User: The target is an IFT80/172/WDR35 TPR domain-containing protein from Leptocylindrus danicus, possibly a single domain of it, and the binder is a nanobody.

Target: MLYKKCDPEQAISILLQAKPPLIYRAIKVNIRLHRWEKALELAVKSAKSAKESFICVVLWYRQKFLDAQMKTIAEDDSRNFRTYFEKFPSIDEQHVRLLRENARVQENR

Starting design: QVQLQESGGGLVQAGGSLRLSCAASGNTSNIYIMGWYRQAPGKEREFVASITRDGNTNYADSVKGRFTISRDNAKNTVYLQMNSLKPEDTAVYYCAVLARRGNSIFYVRRYWGQGTQVTVSS

Here is the predicted structure of the unmutated complex.
Amino acid sequence: MLYKKCDPEQAISILLQAKPPLIYRAIKVNIRLHRWEKALELAVKSAKSAKESFICVVLWYRQKFLDAQMKTIAEDDSRNFRTYFEKFPSIDEQHVRLLRENARVQENR
Amino acid sequence: QVQLQESGGGLVQAGGSLRLSCAASGNTSNIYIMGWYRQAPGKEREFVASITRDGNTNYADSVKGRFTISRDNAKNTVYLQMNSLKPEDTAVYYCAVLARRGNSIFYVRRYWGQGTQVTVSS
Repeated sequence: MLYKKCDPEQAISILLQAKPPLIYRAIKVNIRLHRWEKALELAVKSAKSAKESFICVVLWYRQKFLDAQMKTIAEDDSRNFRTYFEKFPSIDEQHVRLLRENARVQENR
Repeated sequence: QVQLQESGGGLVQAGGSLRLSCAASGNTSNIYIMGWYRQAPGKEREFVASITRDGNTNYADSVKGRFTISRDNAKNTVYLQMNSLKPEDTAVYYCAVLARRGNSIFYVRRYWGQGTQVTVSS
């Protein structure tokens, strides 16, 4: 009968303690909860290259979220995101899809 | 620069219908999201509905099931079909579009129309 409720931090801790760590899944937990700064923090800590990193995935999902409500970056005064969006002046959906697919394959092994 | 022209507002009885239109002109090639906001007297402007170039829609909870957004990409025109209107829907309705700035998906500019009055009498 007993199951444990996981708050988001406990769920993330479990994913990061896996061997190997399930970093993409931990980032996705924060994305699903619209916790954009925490998602970005994890992505930055795991980054090897800006072009091929989870930073692009976080930026893309956040932009889709803002777009749905017709909001602009100027209305969201998050300085952390402004630092990174100039590095990715053109990210298309196919590029993000490839990054997501690669991460899922690696973490499902 | 993008210019927006709304039409279709007016006075209608509760339970009735109206169809709003908004045509975009000027530098329209970078428009990728079109939508509607509304502002009732004494209230903040609130989101109503949006539609992407690919036809993906989003609605405020207060209008789901009663309002339908659509667009004609060839004419750069967005429509809002408003059914089962209530007095609470009384507001100035503003067309809005998001246009990309240059090649960046993160830098967007929002343009507003002048607004069209919708009044729903009980």

How does the nanobody sit?

Reply: Every structure and binding outcome here is computed; none is measured. Numbering is sequential, not by an antibody scheme. Residues named between 59 and 92 are the target's, and all others are the binder's.

The target's loop residue M70 lies against binder I33, Y37, F47, S50, A96 and L98. Binder S50 and R110 hydrogen-bond to the backbone of A68 and M70 respectively, and R110 forms a salt bridge with E75. In CDR3, I105 and F106 cover a largely hydrophobic patch including target W60, F85 and I91.

User: In CDR1, Y32 hydrogen-bonds to target D67, and I33 touches D67 and M70. Tighter or looser after Y32I and I33T?

Reply: Much tighter, by prediction. I32 still rests on D67, while T33 stays against M70 and adds a hydrogen bond to the D67 backbone. A small polar side chain plausibly suits this exposed backbone, though neither substitution is tested alone. This mutant becomes the baseline.

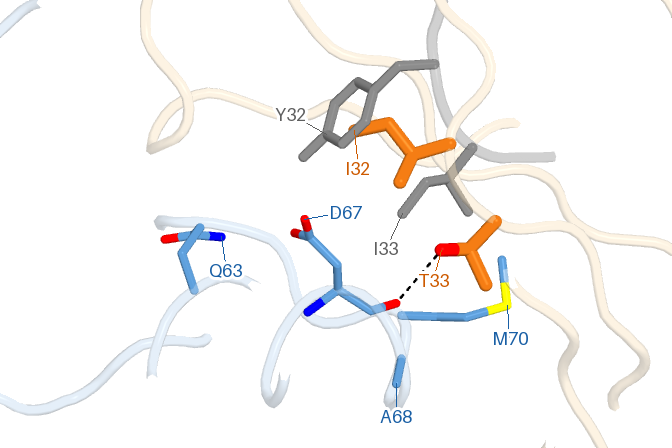
Y32I and I33T near target D67 and M70, with old side chains gray, new ones orange and target residues blue. Here and below, any dashes link polar atoms that lie close in one sampled model; the text follows the consensus of the predictions, so the two can differ.

User: I105 now touches target W60, Q63 and I91, and V108 touches T72. Tag I105F with V108R: better, worse or tie?

Reply: A predicted tie, so the baseline stays. F105 keeps those partners and adds a backbone hydrogen bond to P89. R108 moves to Q63 and forms a salt bridge with D67. The contacts don't explain why this brings no gain.

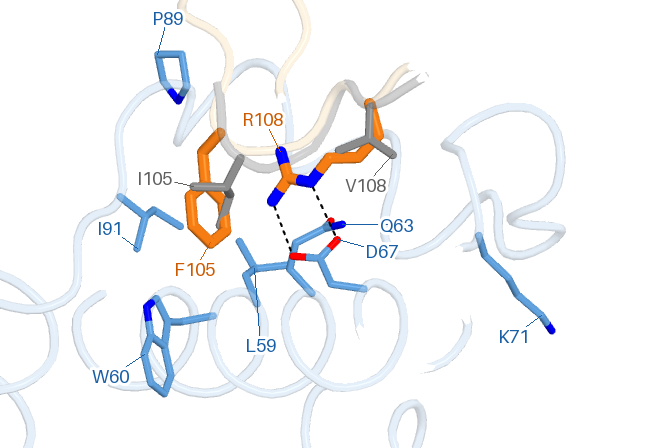
I105F and V108R with target W60, Q63, D67 and P89.

User: In CDR3, L98 touches target D67 and M70, F106 touches L59, Q63, F85 and I91, and V108 touches T72. How would affinity compare with L98D, F106M and V108T?

Reply: Predicted affinity is far lower, and no reliable pose emerges. D98 would put a negative charge beside acidic D67 and nonpolar M70, a plausible cause, but losing the ring at 106 may also matter.

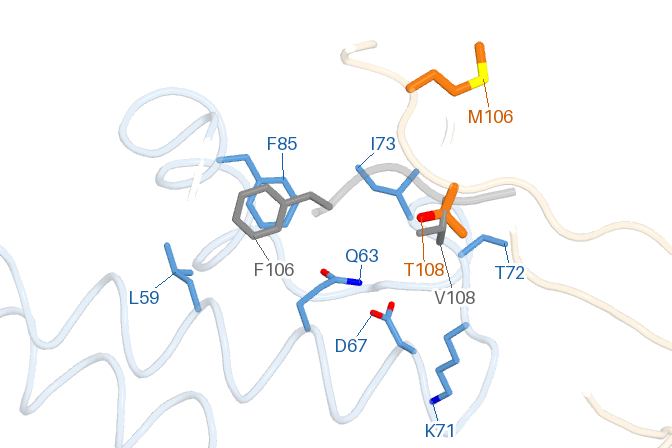
F106M and V108T overlaid on the baseline pose, near target Q63, T72 and F85.

User: At those same F106 and V108 sites, are F106Y and V108R expected to increase affinity?

Reply: No, little change is expected. Y106 lies against target F85 and F88 and hydrogen-bonds to the F88 backbone, while R108 pairs with D67. However, binder I105 loses W60 and Q63, which may cancel the gains.

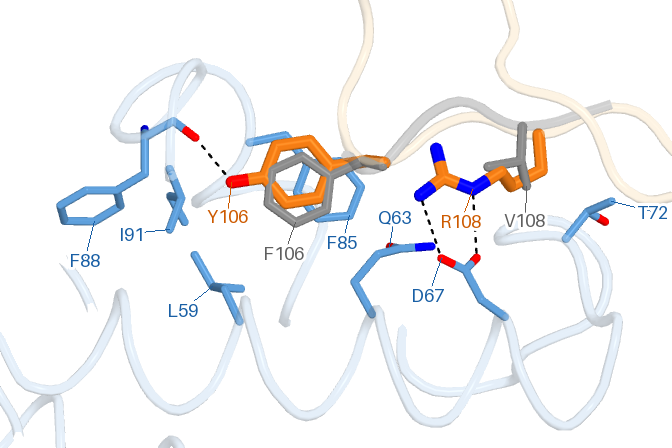
F106Y and V108R with target D67, F85 and F88.

User: T33 bonds to the target's D67 backbone, and F106 sits in the hydrophobic patch. Is T33R with F106G an upgrade?

Reply: No, it is a large predicted downgrade. R33 touches A68 and M70 without the hydrogen bond, and G106 only grazes the patch. Both losses probably hurt, as glycine has no side chain to fill the ring's space.

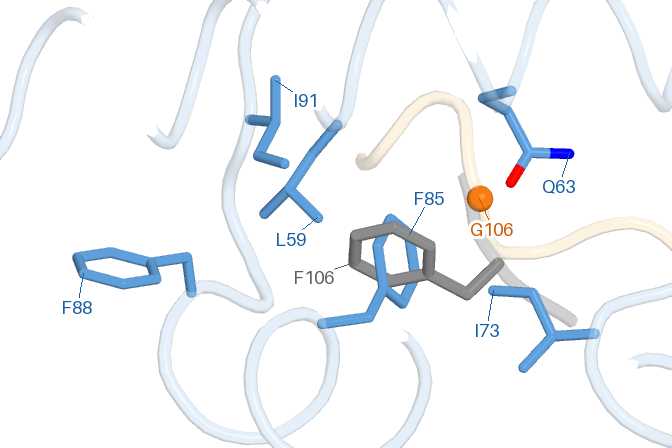
F106G with target L59, Q63, F85 and I91.

User: G35 in CDR1 grazes target M70, and Y107 in CDR3 rests on I73. Would binding remain the same with G35P and Y107R?

Reply: No, it is predicted to fall sharply, with no dependable pose. Proline could distort the strand near M70, and arginine would replace a ring with a charged group beside nonpolar I73.

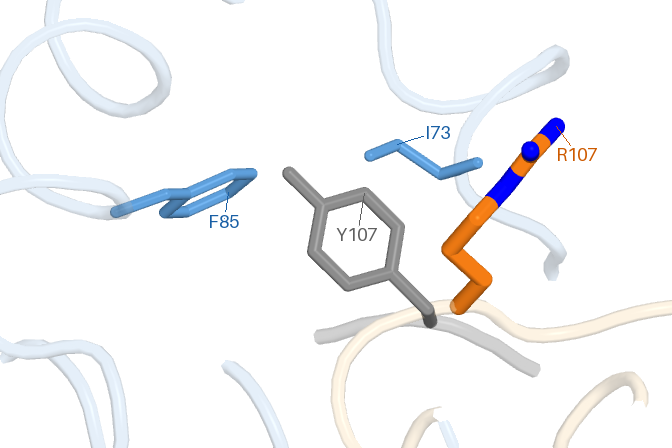
Y107R overlaid on the baseline pose, near target I73 and F85.

User: N56 in CDR2 brushes target A68, V108 touches T72, and R109 brushes T72. Tighter or looser after N56S, V108Y and R109D?

Reply: Much looser in the prediction. Y108 hydrogen-bonds to D67, but S56 and D109 make no lasting contact. Binder L98, I105 and Y107 lose D67, Q63 and I73 respectively, so despite some new contacts, CDR3 may sit less well.

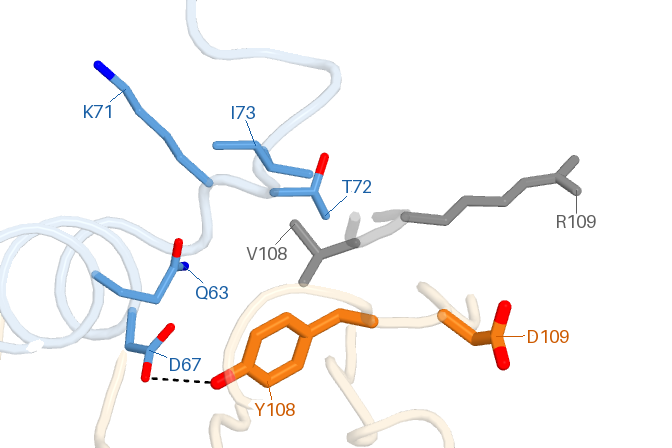
V108Y and R109D with target D67, T72 and I73.

User: G35 lies just by target M70, and N58 in CDR2 skims A68 and Q69. Better, worse or tie for G35F with N58D?

Reply: Far worse, as modelled, and the pose is uncertain. Phenylalanine may crowd the space M70 occupies, while aspartate could be unwelcome near backbone carbonyls.

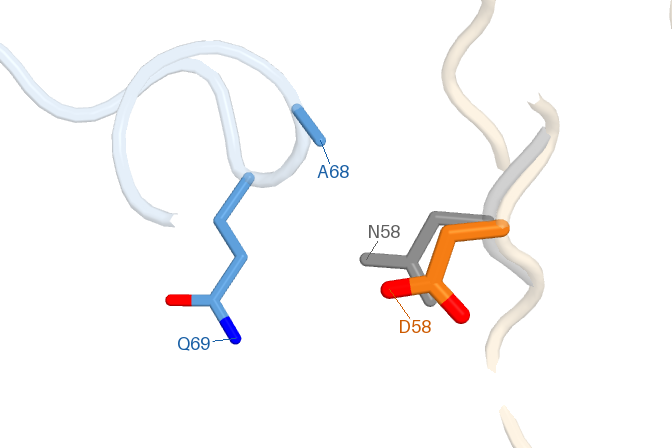
N58D overlaid on the baseline pose, near target A68 and Q69.

User: T33 bonds to the target's D67 backbone, M34 grazes M70, and I105 touches W60, Q63 and I91. How would T33V, M34I and I105Y compare?

Reply: Computed affinity is much lower. I34 still grazes M70, and Y105 trades I91 for a backbone bond to P89. V33 keeps M70 but loses the hydrogen bond. Valine has threonine's shape without its hydroxyl, which points to that group, though the other substitutions may contribute.

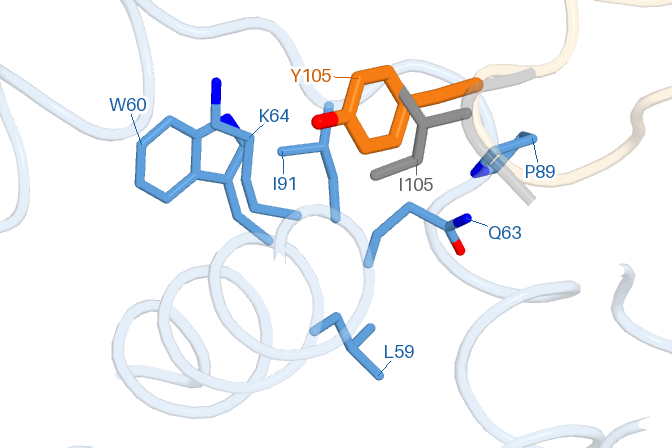
I105Y with target W60, Q63, P89 and I91.

User: S50 in CDR2 bonds to the target's A68 backbone and touches M70. R110 holds the M70 backbone, T72 and E75, and I105 lies on W60. Are S50F, I105S and R110M expected to raise affinity?

Reply: No, a large decrease is expected, with no trustworthy pose. Phenylalanine and methionine cannot supply those polar side-chain bonds, and serine would cover little of W60.

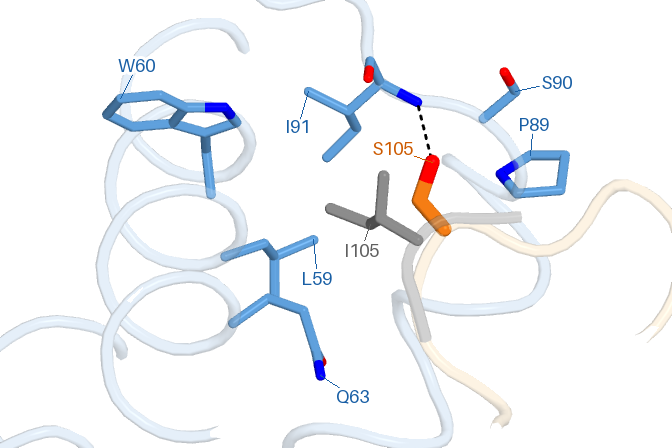
I105S with target W60, Q63 and I91.

User: T33, S50 and L98 all flank target M70. Is the combination of T33L, S50T and L98P an upgrade?

Reply: No, the prediction is a steep downgrade without a settled pose. Leucine removes a hydroxyl, threonine adds bulk and proline constrains CDR3. Any of these could spoil the fit around M70.

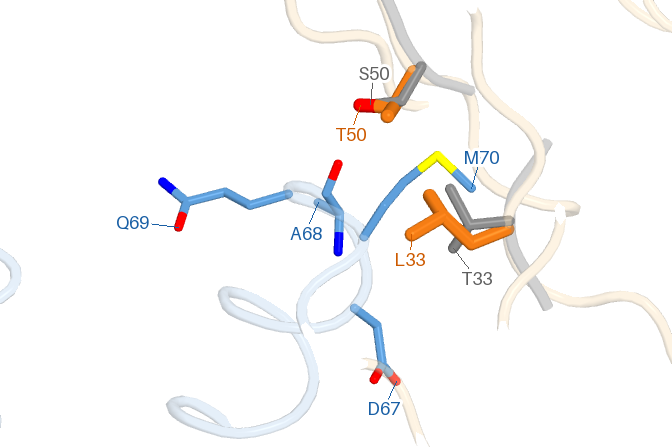
T33L and S50T overlaid on the baseline pose, near target D67, A68 and M70.

User: I105 sits by target W60 and V108 by T72. Would binding stay the same with I105Y and V108Y?

Reply: No, modelled binding drops greatly, and no pose is convincing. Each tyrosine has appeared in another poor mutant, but never alone, so the cause remains unclear.

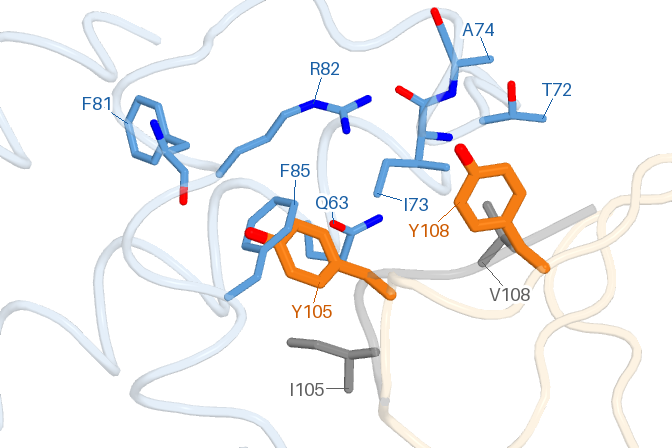
I105Y and V108Y overlaid on the baseline pose, near target Q63, T72 and F85.

User: Take T33, on target D67 and M70, and V108, on T72. Tighter or looser after T33A and V108I?

Reply: Predicted to be far looser. A33 hardly reaches either partner, I108 moves to Q63, and binder A96 loses M70. Every replacement of T33 so far accompanies a large loss, suggesting that both its size and its hydroxyl matter.

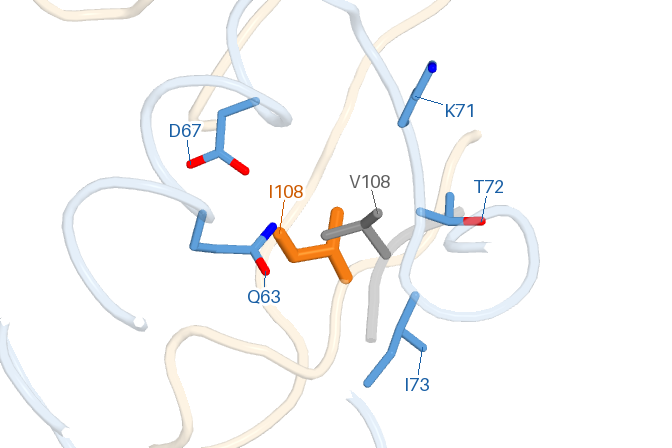
V108I with target Q63, D67 and T72.

User: I105 and F106 share the target's hydrophobic patch, and V108 touches T72. Tag I105F, F106Y and V108R together.

Reply: Better, by prediction, and this becomes the baseline. F105 contacts target W60, Q63, S90 and I91. Y106 lies against F85, F88 and P89, and hydrogen-bonds to the F88 backbone and, through its own backbone, to Q63. R108 pairs with D67, and binder Y107 gains F85.

With R108 present, either ring substitution alone only ties, so they appear to cooperate. Perhaps F105 keeps the hold on W60 that I105 loses beside Y106. R108's own contribution is never isolated.

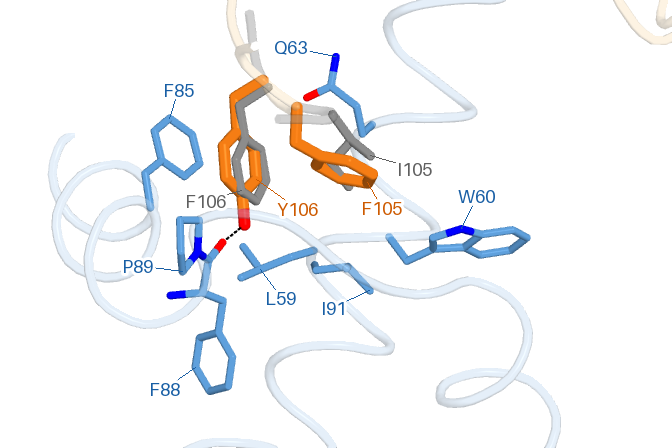
I105F and F106Y with target W60, Q63, F85 and F88.

User: T33 and S50 bond to the target's D67 and A68 backbone, and Y106 to that of F88. How would T33Y, S50L and Y106D compare with the new baseline?

Reply: Expected affinity is far lower, with no credible pose. Larger side chains probably crowd M70 and break the backbone bonds, while aspartate would put a charge against the target's aromatic rings.

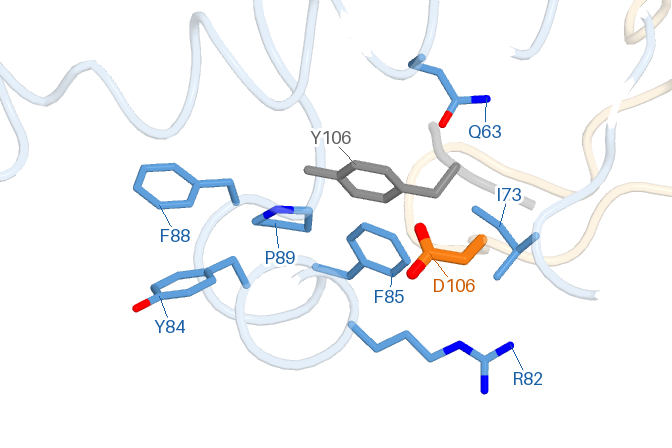
Y106D overlaid on the baseline pose, near target F85, F88 and P89.

User: F105 covers target W60 and I91, and Y107 covers I73 and F85. Are F105N and Y107D expected to increase affinity?

Reply: No, a decrease is expected. N105 leaves W60 and only skims its other neighbors, D107 barely reaches I73, and binder Y106 loses its bond to Q63. Short polar side chains seem unable to cover this nonpolar surface.

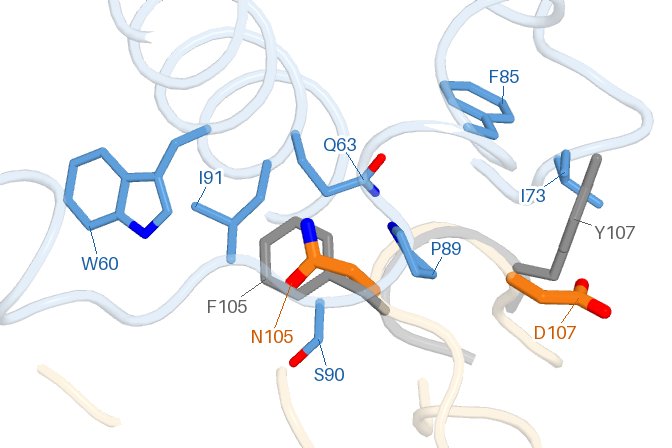
F105N and Y107D with target W60, I73, F85 and I91.

User: In CDR2, T52 rests on target A68, and T57 has no consistent contact. Is T52W with T57A an upgrade?

Reply: No, it is a large predicted downgrade. The binder shifts, placing W52 against target A74, R82 and F85 and A57 near R79, while T33 loses M70 and R108 loses Q63. Tryptophan may be too bulky for the spot beside A68.

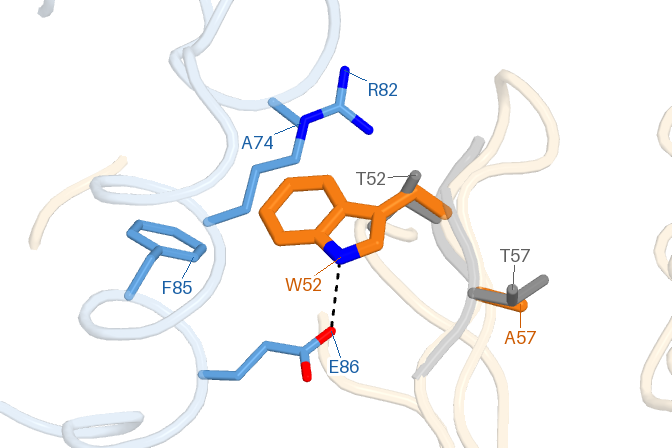
T52W and T57A near target A74, R82 and F85, with the baseline binder overlaid on the new pose.

User: Which design comes out best overall?

Reply: The one carrying Y32I, I33T, I105F, F106Y and V108R. It is predicted to bind far better than the starting design, and its modelled interface is confident.

Its sequence: QVQLQESGGGLVQAGGSLRLSCAASGNTSNIITMGWYRQAPGKEREFVASITRDGNTNYADSVKGRFTISRDNAKNTVYLQMNSLKPEDTAVYYCAVLARRGNSFYYRRRYWGQGTQVTVSS

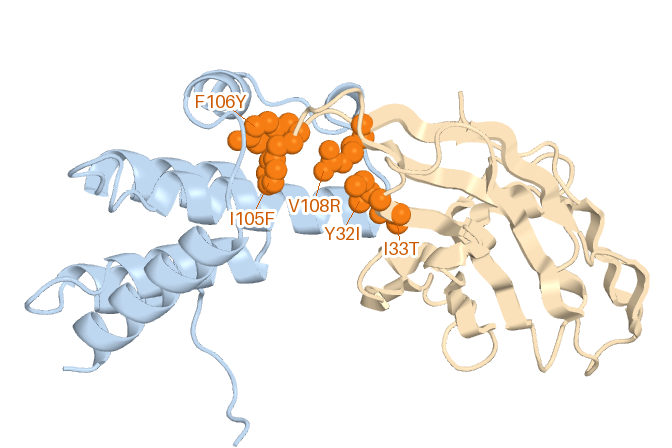
The whole final complex, with the target pale blue, the binder pale orange and side chains that differ from the start as orange spheres.

User: What does this target want from a binder?

Reply: The predictions favor a close fit around target M70. Small hydroxyl side chains at binder 33 and 50 bond to the D67 and A68 backbone, nonpolar A96 and L98 flank M70, and I32 and T52 rest on D67 and A68.

They also favor a run of rings in CDR3: F105 on target W60 and I91, Y106 on F85 and F88 with a bond to the F88 backbone, and Y107 on I73 and F85. Arginines at 108 and 110 complement the acidic D67 and E75.

Most substitutions come in groups, so individual blame is tentative. The predictions argue against replacing T33, adding bulk at 35, 50 or 52, putting proline or aspartate beside M70, using tyrosine at 105 or 108, and swapping the rings at 105 to 107 for small or charged side chains.